Biochemist: The surface this nanobody covers is a patch of strands and loops, part greasy and part charged, on a DUF4031 domain-containing protein from Mycolicibacterium.

The target is: MTVYVDDMRLPVRTGQHEVHWSQLLADSEIELHVFAARLGLGRHSARELESPIAHYEVNETMRRKALAAGAVAIGYLSPERAELIRRRRAATHVPVDSRVAAAIARTRSVDAQTG

The starting nanobody is: QVQLVESGGGLVQAGGSLRLSCAASGSTSSIILMGWYRQAPGKERELVAAIMVDGRTNYADSVKGRFTISRDNAKNTVYLQMNSLKPEDTAVYYCNFESYPRFRDRLEYIIYWGKGTPVTVSS

In silico complex, binder last:
């Protein structure tokens, strides 16, 4: 359970149409990109990369696809979402000014494959 | 640039009430969420209450029934009415605004934090 889709549903007008945007998030940015690729989401939909709030924008149709593909529904106002962002913030600010710190950062990725 | 200014904190006896305010300066037409967090000494910052632009609200279980979040769209201000205060409500309270402004041809997601306002509830 490492990928989440929220219920922000921000209404944005595009010409005569209104789209409701929500956010696709994950425990790590690597997991986010892998999951988004499985849904057919391009990187043009990604926002705030390399930050605690890195996400993809999803409309209502893609939100349903994400849920069907195993994303966990998370409330935009939920404490679980706030905690996710807090954990991402702590991981994003980990110092990498040494080889040990850099090696630790690589091994903390859930998608990392090391032999 | 948006700056958030909290006010209304202070010292109050248990059972009392306080009303916190947080006003945004600058352009705020793209604000989608306003909220309050708190951090007690030795504890992690936790959500207290939040309100979205569409009126949806959420409260921490520990404050439900005692605290009420509201907003004044004309003033770009969020309020937290805190009733039946308890010593465990003692913390620094931070307001938080989330915005989704359009810059050029894309939306940007921006989070603003206030400096915090201390609340002390004496027994």
């Amino acid at each position: 359970m490492t990928v989440y889709v929220d219920d922000m549903r921000l209404p944005v007008r595009t010409g005569q149409h209104e789209v409701h945007w929500s956010q696709l998030l994950a425990d790590s940015e690597i997991e986010l990109h892998v999951f988004a690729a499985r849904l057919g989401l391009g990187r043009h939909s990604a926002r705030e990369l390399e930050s605690p709030i890195a996400h993809y924008e999803v409309n209502e149709t893609m939100r349903r696809k994400a849920l069907a593909a195993g994303a966990v529904a998370i409330g935009y106002l939920s404490p679980e979402r706030a905690e996710l962002i807090r954990r991402r913030r702590a991981a994003t600010h980990v110092p990498v000014d040494s080889r040990v710190a850099a090696a630790i950062a690589r091994t903390r990725s859930v998608d990392a494959q090391t032999g | 640039q948006v700056q958030l200014v909290e006010s209304g904190g202070g010292l109050v006896q248990a059972g009392g009430s306080l009303r916190l305010s947080c006003a945004a300066s600058g352009s705020t037409s793209s604000i989608i969420l306003m909220g309050w967090y708190r951090q007690a000494p030795g504890k992690e910052r936790e959500l207290v209450a939040a309100i979205m632009v569409d009126g949806r609200t959420n409260y921490a279980d520990s404050v439900k029934g005692r605290f009420t979040i509201s907003r004044d769209n004309a003033k770009n201000t969020v309020y937290l009415q805190m009733n039946s205060l308890k010593p465990e409500d003692t913390a620094v309270y931070y307001c938080n605004f989330e915005s989704y402004p359009r810059f050029r041809d894309r939306l940007e997601y921006i989070i603003y934090w206030g400096k915090g306002t201390p609340v002390t509830v004496s027994s």

Numbering runs sequentially along each chain, with no antibody scheme. What is our evidence?

Structural biologist: Every structure and outcome here is a computed prediction, with nothing measured at the bench. Each mutant is compared with the template, the best design up to that point.

Biochemist: What does I to H at position 32, in CDR1, do?

Structural biologist: It is predicted to bind more weakly. The isoleucine rests against the target's M8, L10 and Y76, which may suit a nonpolar side chain in this pose. The mutant cannot be placed reliably, so its contacts are unknown.

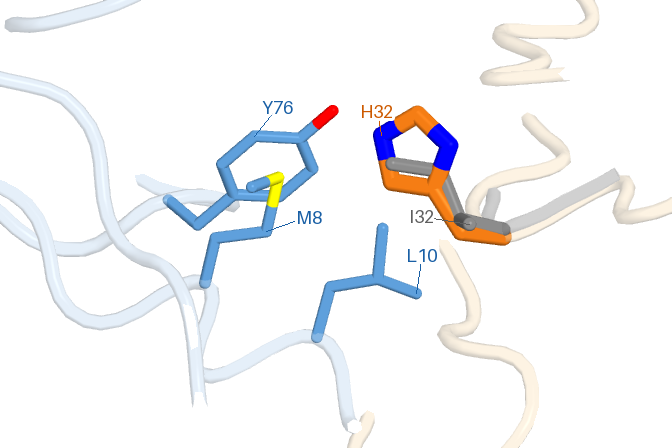
I to H at position 32, overlaid on the template's pose near target M8, L10 and Y76, with the old side chain gray, the new one orange and target residues blue. Here and below, any dashes link polar atoms that lie close in one sampled model; the text counts only contacts that most of the models share.

Biochemist: And that mutation with N to Y at position 58, in CDR2?

Structural biologist: Also a predicted loss. The asparagine touches target L77 and hydrogen-bonds to its backbone. Tyrosine might disturb that, but the pose is uncertain and the histidine alone already loses.

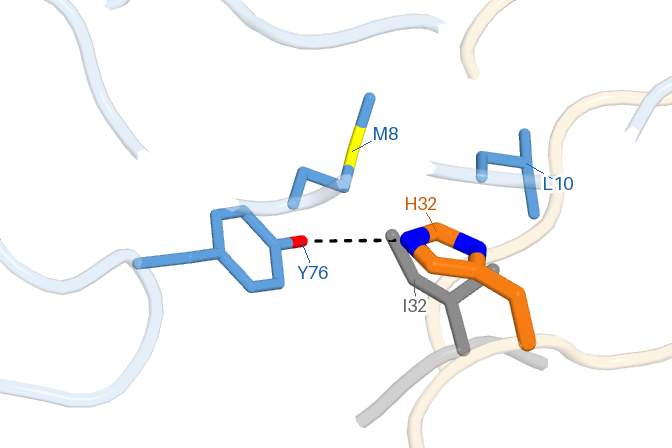
I to H at position 32, with target M8, L10 and Y76.

Biochemist: In CDR3, Y to F at position 100 with R to I at position 102?

Structural biologist: The pair comes out behind in the prediction, with no dependable pose. Binder Y100 lies against the target's M8, L10 and E57 and hydrogen-bonds to H55 and E57, while binder R102 only grazes target V12. Phenylalanine lacks the hydroxyl for such bonds.

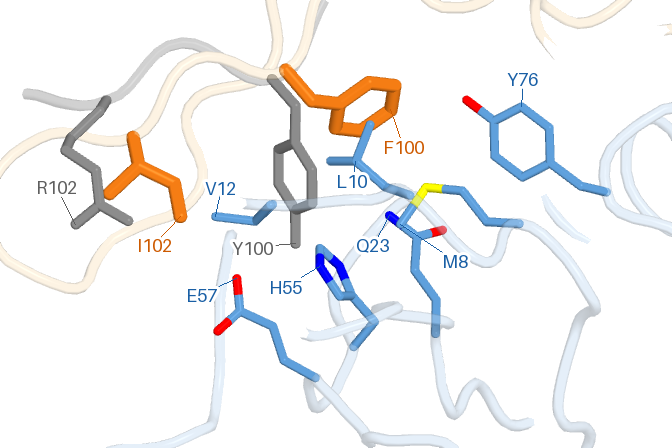
Y to F at position 100 and R to I at position 102, with target V12, H55 and E57.

Biochemist: I to W at position 32 with M to V at position 52?

Structural biologist: Weaker binding is predicted. M52, in CDR2, covers the target's Y76 and L77. Valine may fall short of them, or tryptophan may crowd the space by target M8 and L10; without a trustworthy pose, I cannot say which.

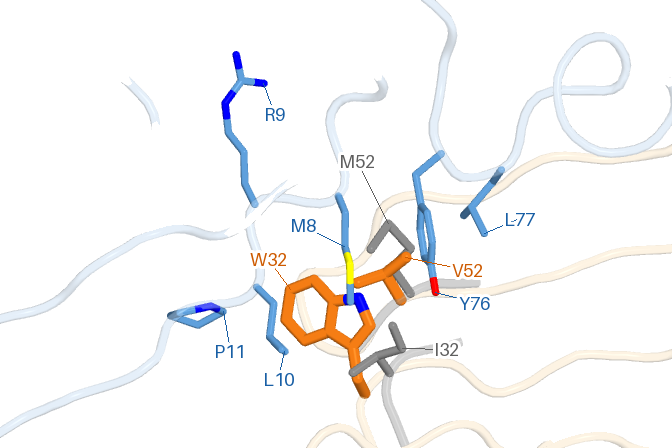
I to W at position 32 and M to V at position 52, with target M8, L10, Y76 and L77.

Biochemist: What about Y to F at position 100 alone?

Structural biologist: A predicted loss, again with an uncertain pose. Only the hydroxyl is removed, which suggests that this template relies on the bonds to target H55 and E57.

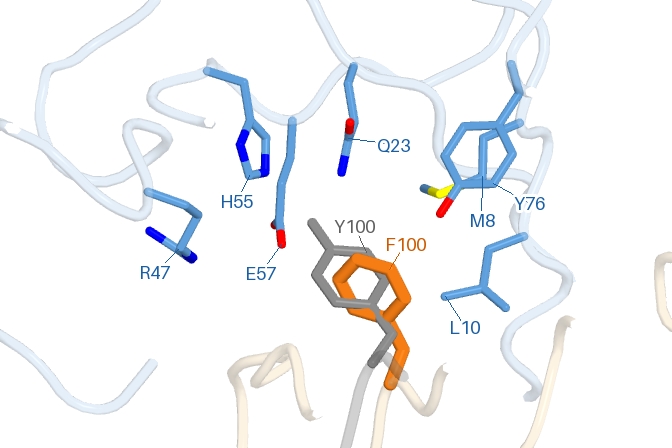
Y to F at position 100, with target M8, L10, H55 and E57.

Biochemist: And combined with R to P at position 56?

Structural biologist: That is predicted to bind more weakly too. R56, in CDR2, forms a salt bridge with target D7 and hydrogen-bonds to the backbone of D7 and M8. Proline can do neither, but no pose is convincing, and the phenylalanine could explain the loss by itself.

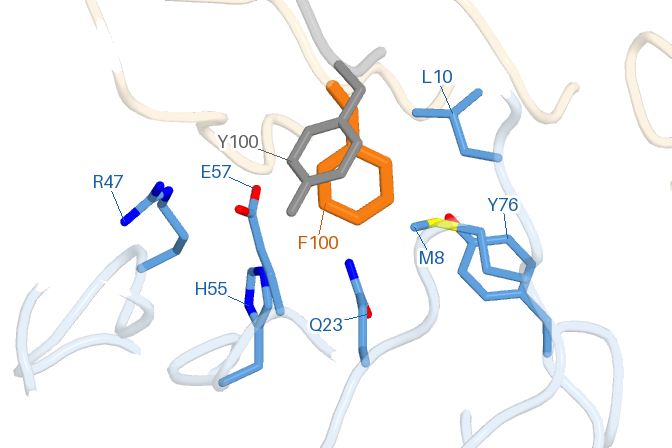
Y to F at position 100, overlaid on the template's pose near target H55 and E57.

Biochemist: Take L to V at position 33, R to Y at position 102, L to I at position 107 and I to E at position 111.

Structural biologist: Together they give a predicted gain and become the template. Binder I107 keeps the leucine's contacts with target V12, W21 and the R47 backbone, and adds L10 and E57. Binder Y102 settles against target V12, V33 still touches target Y76 and L77, and E111 gives up target I53. The pose shifts, and binder Y100 trades its bond to target E57 for bonds to Q23 and Y76. Fuller coverage of the greasy strands may help, but no mutation is isolated.

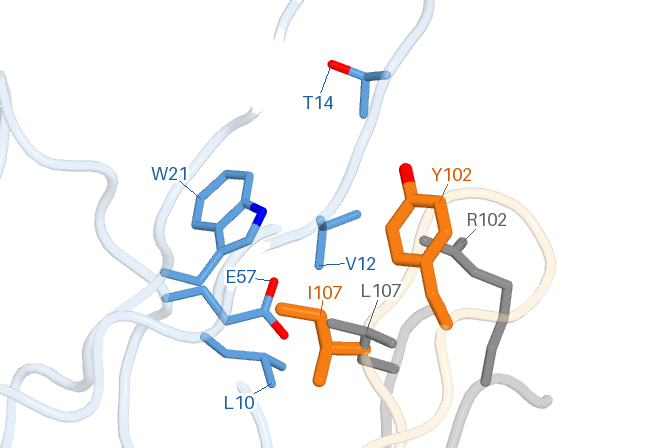
L to I at position 107 and R to Y at position 102, with target L10, V12, W21 and E57.

Biochemist: A to S at position 50 with E to Q at position 98?

Structural biologist: This falls far behind in the prediction and has no reliable pose. Binder A50 touches target L77, and binder E98 hydrogen-bonds to target Y76. Serine puts a polar group beside a leucine, and glutamine is a weaker acceptor than glutamate, so either could be responsible.

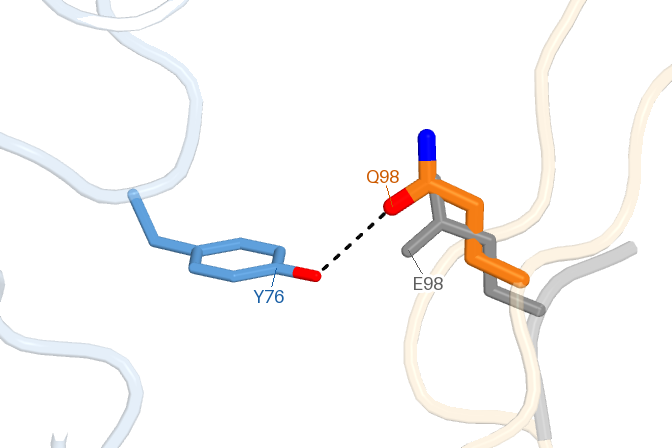
E to Q at position 98, with target Y76.

Biochemist: R to W at position 56 with I to W at position 107?

Structural biologist: A large predicted loss. Tryptophan cannot replace the salt bridge to target D7, and may be too bulky where isoleucine fits against target L10, V12 and W21. Both are inferences, since the mutant's placement is unclear.

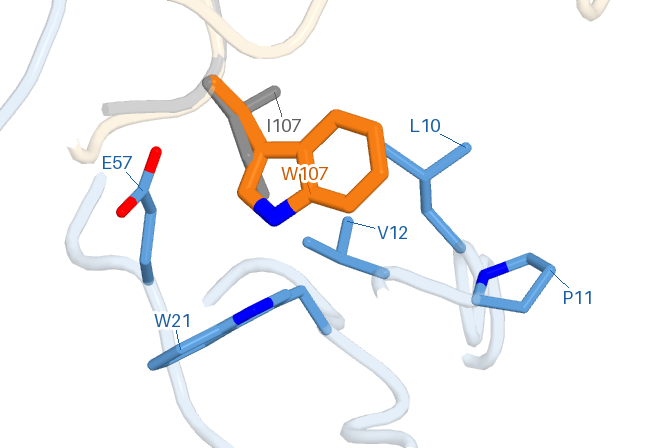
I to W at position 107, overlaid on the template's pose near target L10, V12 and W21.

Biochemist: Y to V at position 102?

Structural biologist: It is predicted to bind more tightly and is carried forward. Both side chains touch target V12, so the contacts don't explain the difference.

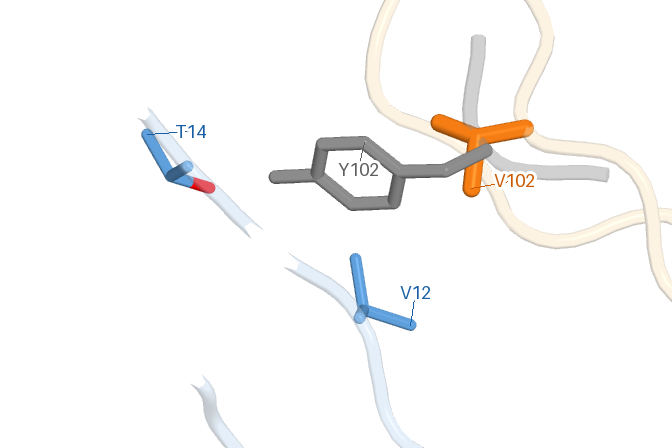
Y to V at position 102, with target V12 and T14.

Biochemist: I to H at position 32 with N to R at position 58?

Structural biologist: This comes out ahead in the prediction and is the new template. By now I32 touches only target L10; histidine reaches M8 as well and hydrogen-bonds to its backbone. Arginine keeps the asparagine's hold on target L77 and extends to P79, and the pose shifts. Since histidine lost in the starting design, it may need this altered setting, or the arginine may supply the gain.

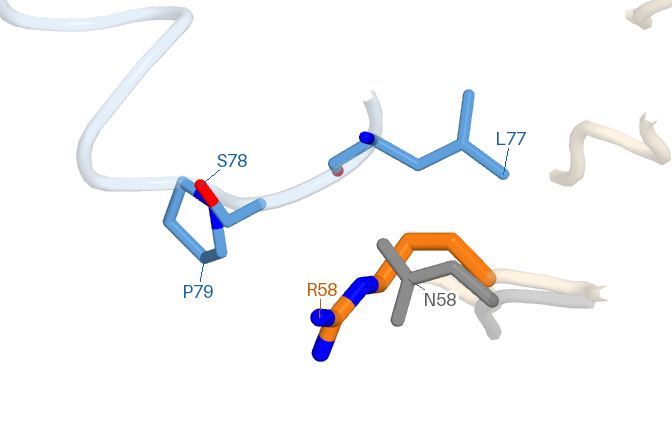
N to R at position 58, with target L77, S78 and P79.

Biochemist: Y to F at position 100 with V to Y at position 102?

Structural biologist: A predicted gain, and both are kept, though each was the poorer choice earlier. Binder F100 retains target M8 and L10 but releases Y76, and position 102 stays against target V12. As the pose shifts, the binder's framework Y37 meets a target helix, touching A102 and A105 and hydrogen-bonding to R106. Binder E108 also leaves the like-charged target E48. The hydroxyl at 100 had already lost its original partners, so it may have become dispensable.

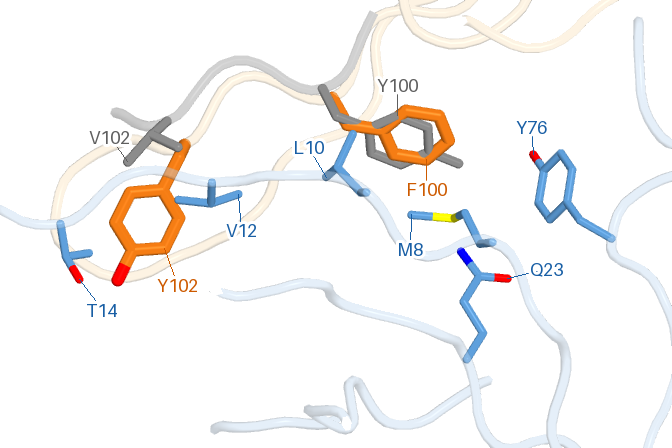
Y to F at position 100 and V to Y at position 102, with the old binder overlaid on the new pose near target M8, L10, V12 and Y76.

Biochemist: S to N at position 30 with E to T at position 111?

Structural biologist: Tighter binding is predicted, so this becomes the template. Position 30 makes no steady contact either way. E111 has come to touch target R99 and V100 and bond to the backbone of A101 and A102; threonine keeps only R99. Meanwhile binder Y109 gains target I53 and a bond to the R99 backbone, and binder E44 forms a salt bridge with target R86. The benefit may therefore be indirect.

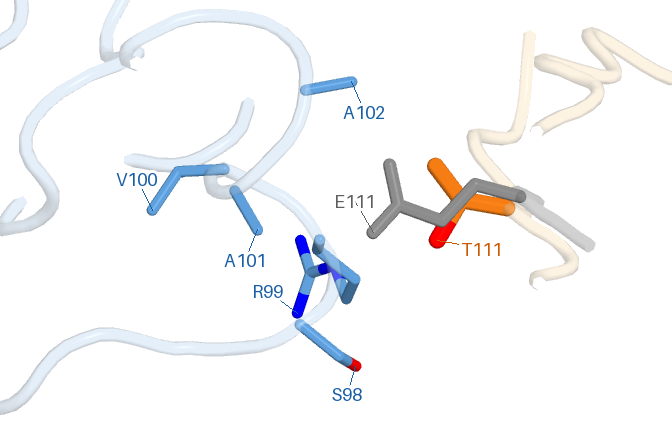
E to T at position 111, with target R99, V100, A101 and A102.

Biochemist: A to F at position 50, R to K at position 56, Y to H at position 102 and I to V at position 107?

Structural biologist: They are predicted to bind far more weakly, with no credible pose. Phenylalanine may crowd target L77, and lysine keeps the charge for target D7 but offers fewer hydrogen bonds. Histidine and valine could cover less of the target's V12, T14, L10 and W21. The blame cannot be divided.

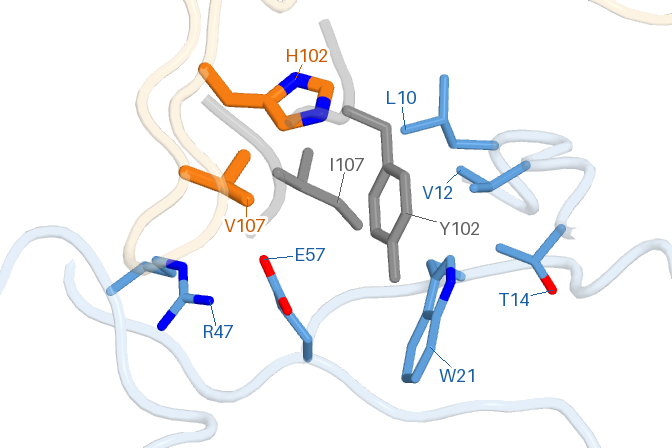
I to V at position 107 and Y to H at position 102, overlaid on the template's pose near target L10, V12, T14 and W21.

Biochemist: M to D at position 52 with Y to T at position 109?

Structural biologist: The predicted loss is large. Methionine spans target M8, Y76 and L77, whereas the short, charged aspartate only brushes L77. Threonine loses the tyrosine's contacts with target I53 and R99. The pose shifts and binder Y37 leaves the helix, so both sites may need their reach.

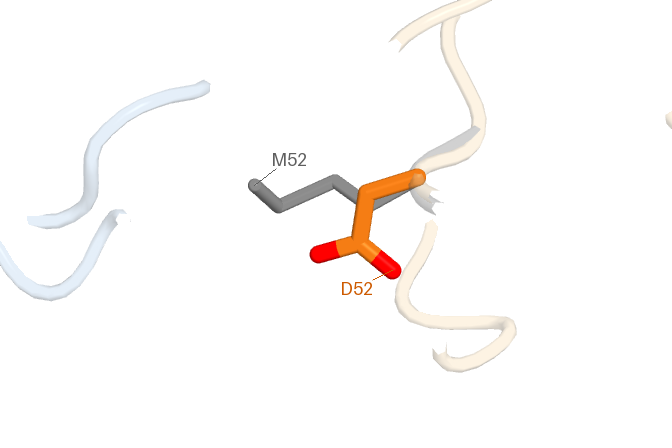
M to D at position 52, with the old binder overlaid on the new pose and no target residue near enough to draw.

Biochemist: N to L at position 96, D to R at position 105, Y to G at position 109 and T to I at position 111?

Structural biologist: This mutant trails far behind in the prediction. It adopts a different pose, with none of the four in steady contact. Binder N96 and D105 only skimmed target A102 and R47, so losing the hold of Y109 on target I53 and R99, and of T111 on R99, is a plausible cause.

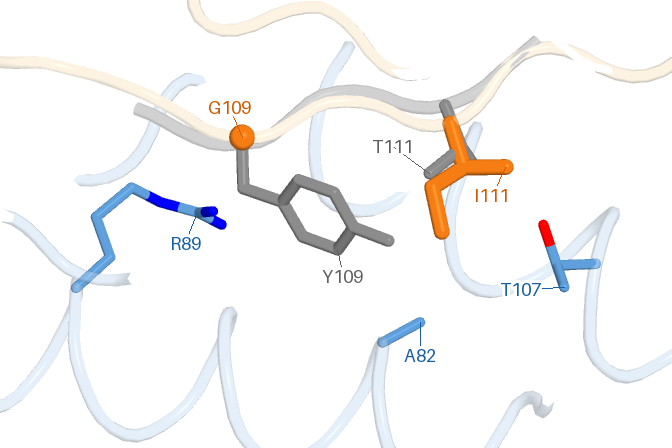
Y to G at position 109 and T to I at position 111, with the old binder overlaid on the new pose near target A82, R89 and T107.

Biochemist: I to N at position 107 with Y to R at position 109?

Structural biologist: Much weaker binding is predicted. The polar asparagine gives up target L10, W21 and E57 and touches only V12. Arginine swaps target I53 and R99 for a salt bridge with E48, which apparently cannot compensate. The pose moves, and binder Y37 again loses the helix.

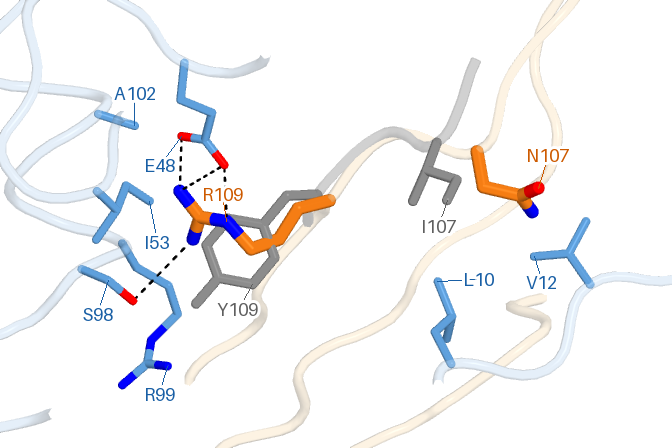
I to N at position 107 and Y to R at position 109, with target L10, V12, E48, I53 and R99.

Biochemist: H to A at position 32 with F to V at position 100?

Structural biologist: A large predicted loss. Both smaller residues lose target M8, including the histidine's backbone bond; valine still touches L10, and alanine scarcely does. In the shifted pose, binder Y109 picks up target Q23 and H55, but binder Y37 leaves the helix. The two rings probably help seat the nanobody.

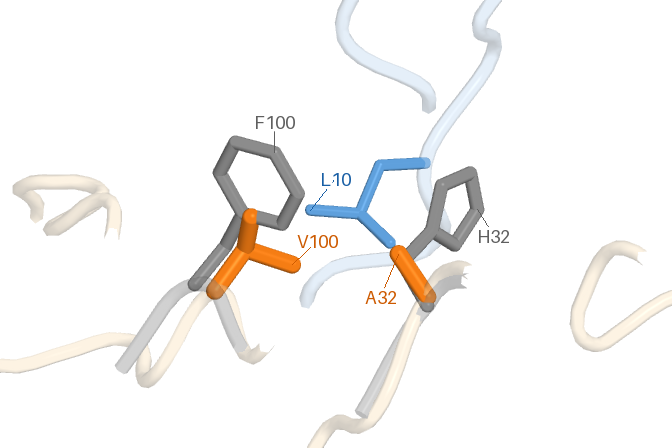
F to V at position 100 and H to A at position 32, with the old binder overlaid on the new pose near target L10.

Biochemist: Which design is best overall?

Structural biologist: The template that took N30 and T111, along with H32, V33, R58, F100, Y102 and I107. It is predicted to bind far more tightly than the start, with a confidently modelled interface.

Its sequence is: QVQLVESGGGLVQAGGSLRLSCAASGSTSNIHVMGWYRQAPGKERELVAAIMVDGRTRYADSVKGRFTISRDNAKNTVYLQMNSLKPEDTAVYYCNFESFPYFRDRIEYITYWGKGTPVTVSS

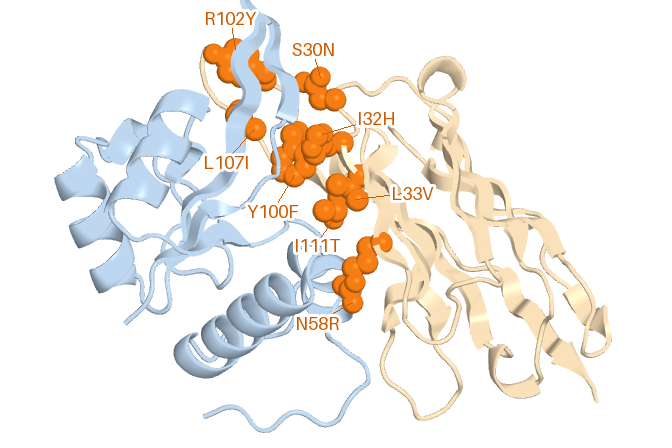
The final complex, with the target pale blue, the binder pale orange and side chains that differ from the start as orange spheres.

Biochemist: So what does this target want?

Structural biologist: The predictions favor nonpolar coverage edged with hydrogen bonds. That means rings at binder positions 32 and 100 against target M8 and L10, isoleucine at 107 against L10 and W21, and small A50 and long M52 against L77. Binder R56 pairs with target D7, R58 bonds to the L77 backbone, and E98 engages the target's Y76 and R106. Binder Y109 bridges target I53 and R99, while framework Y37 and W113 lie against the helix around target A102.

The predictions argue against shrinking those rings, replacing R56 or Y109, placing polar residues at 50, 52 or 107, or adding bulk at 50 or 107. Most of that evidence comes from combined mutations, and the preferences at 32, 100 and 102 appear to depend on the pose and the accompanying mutations.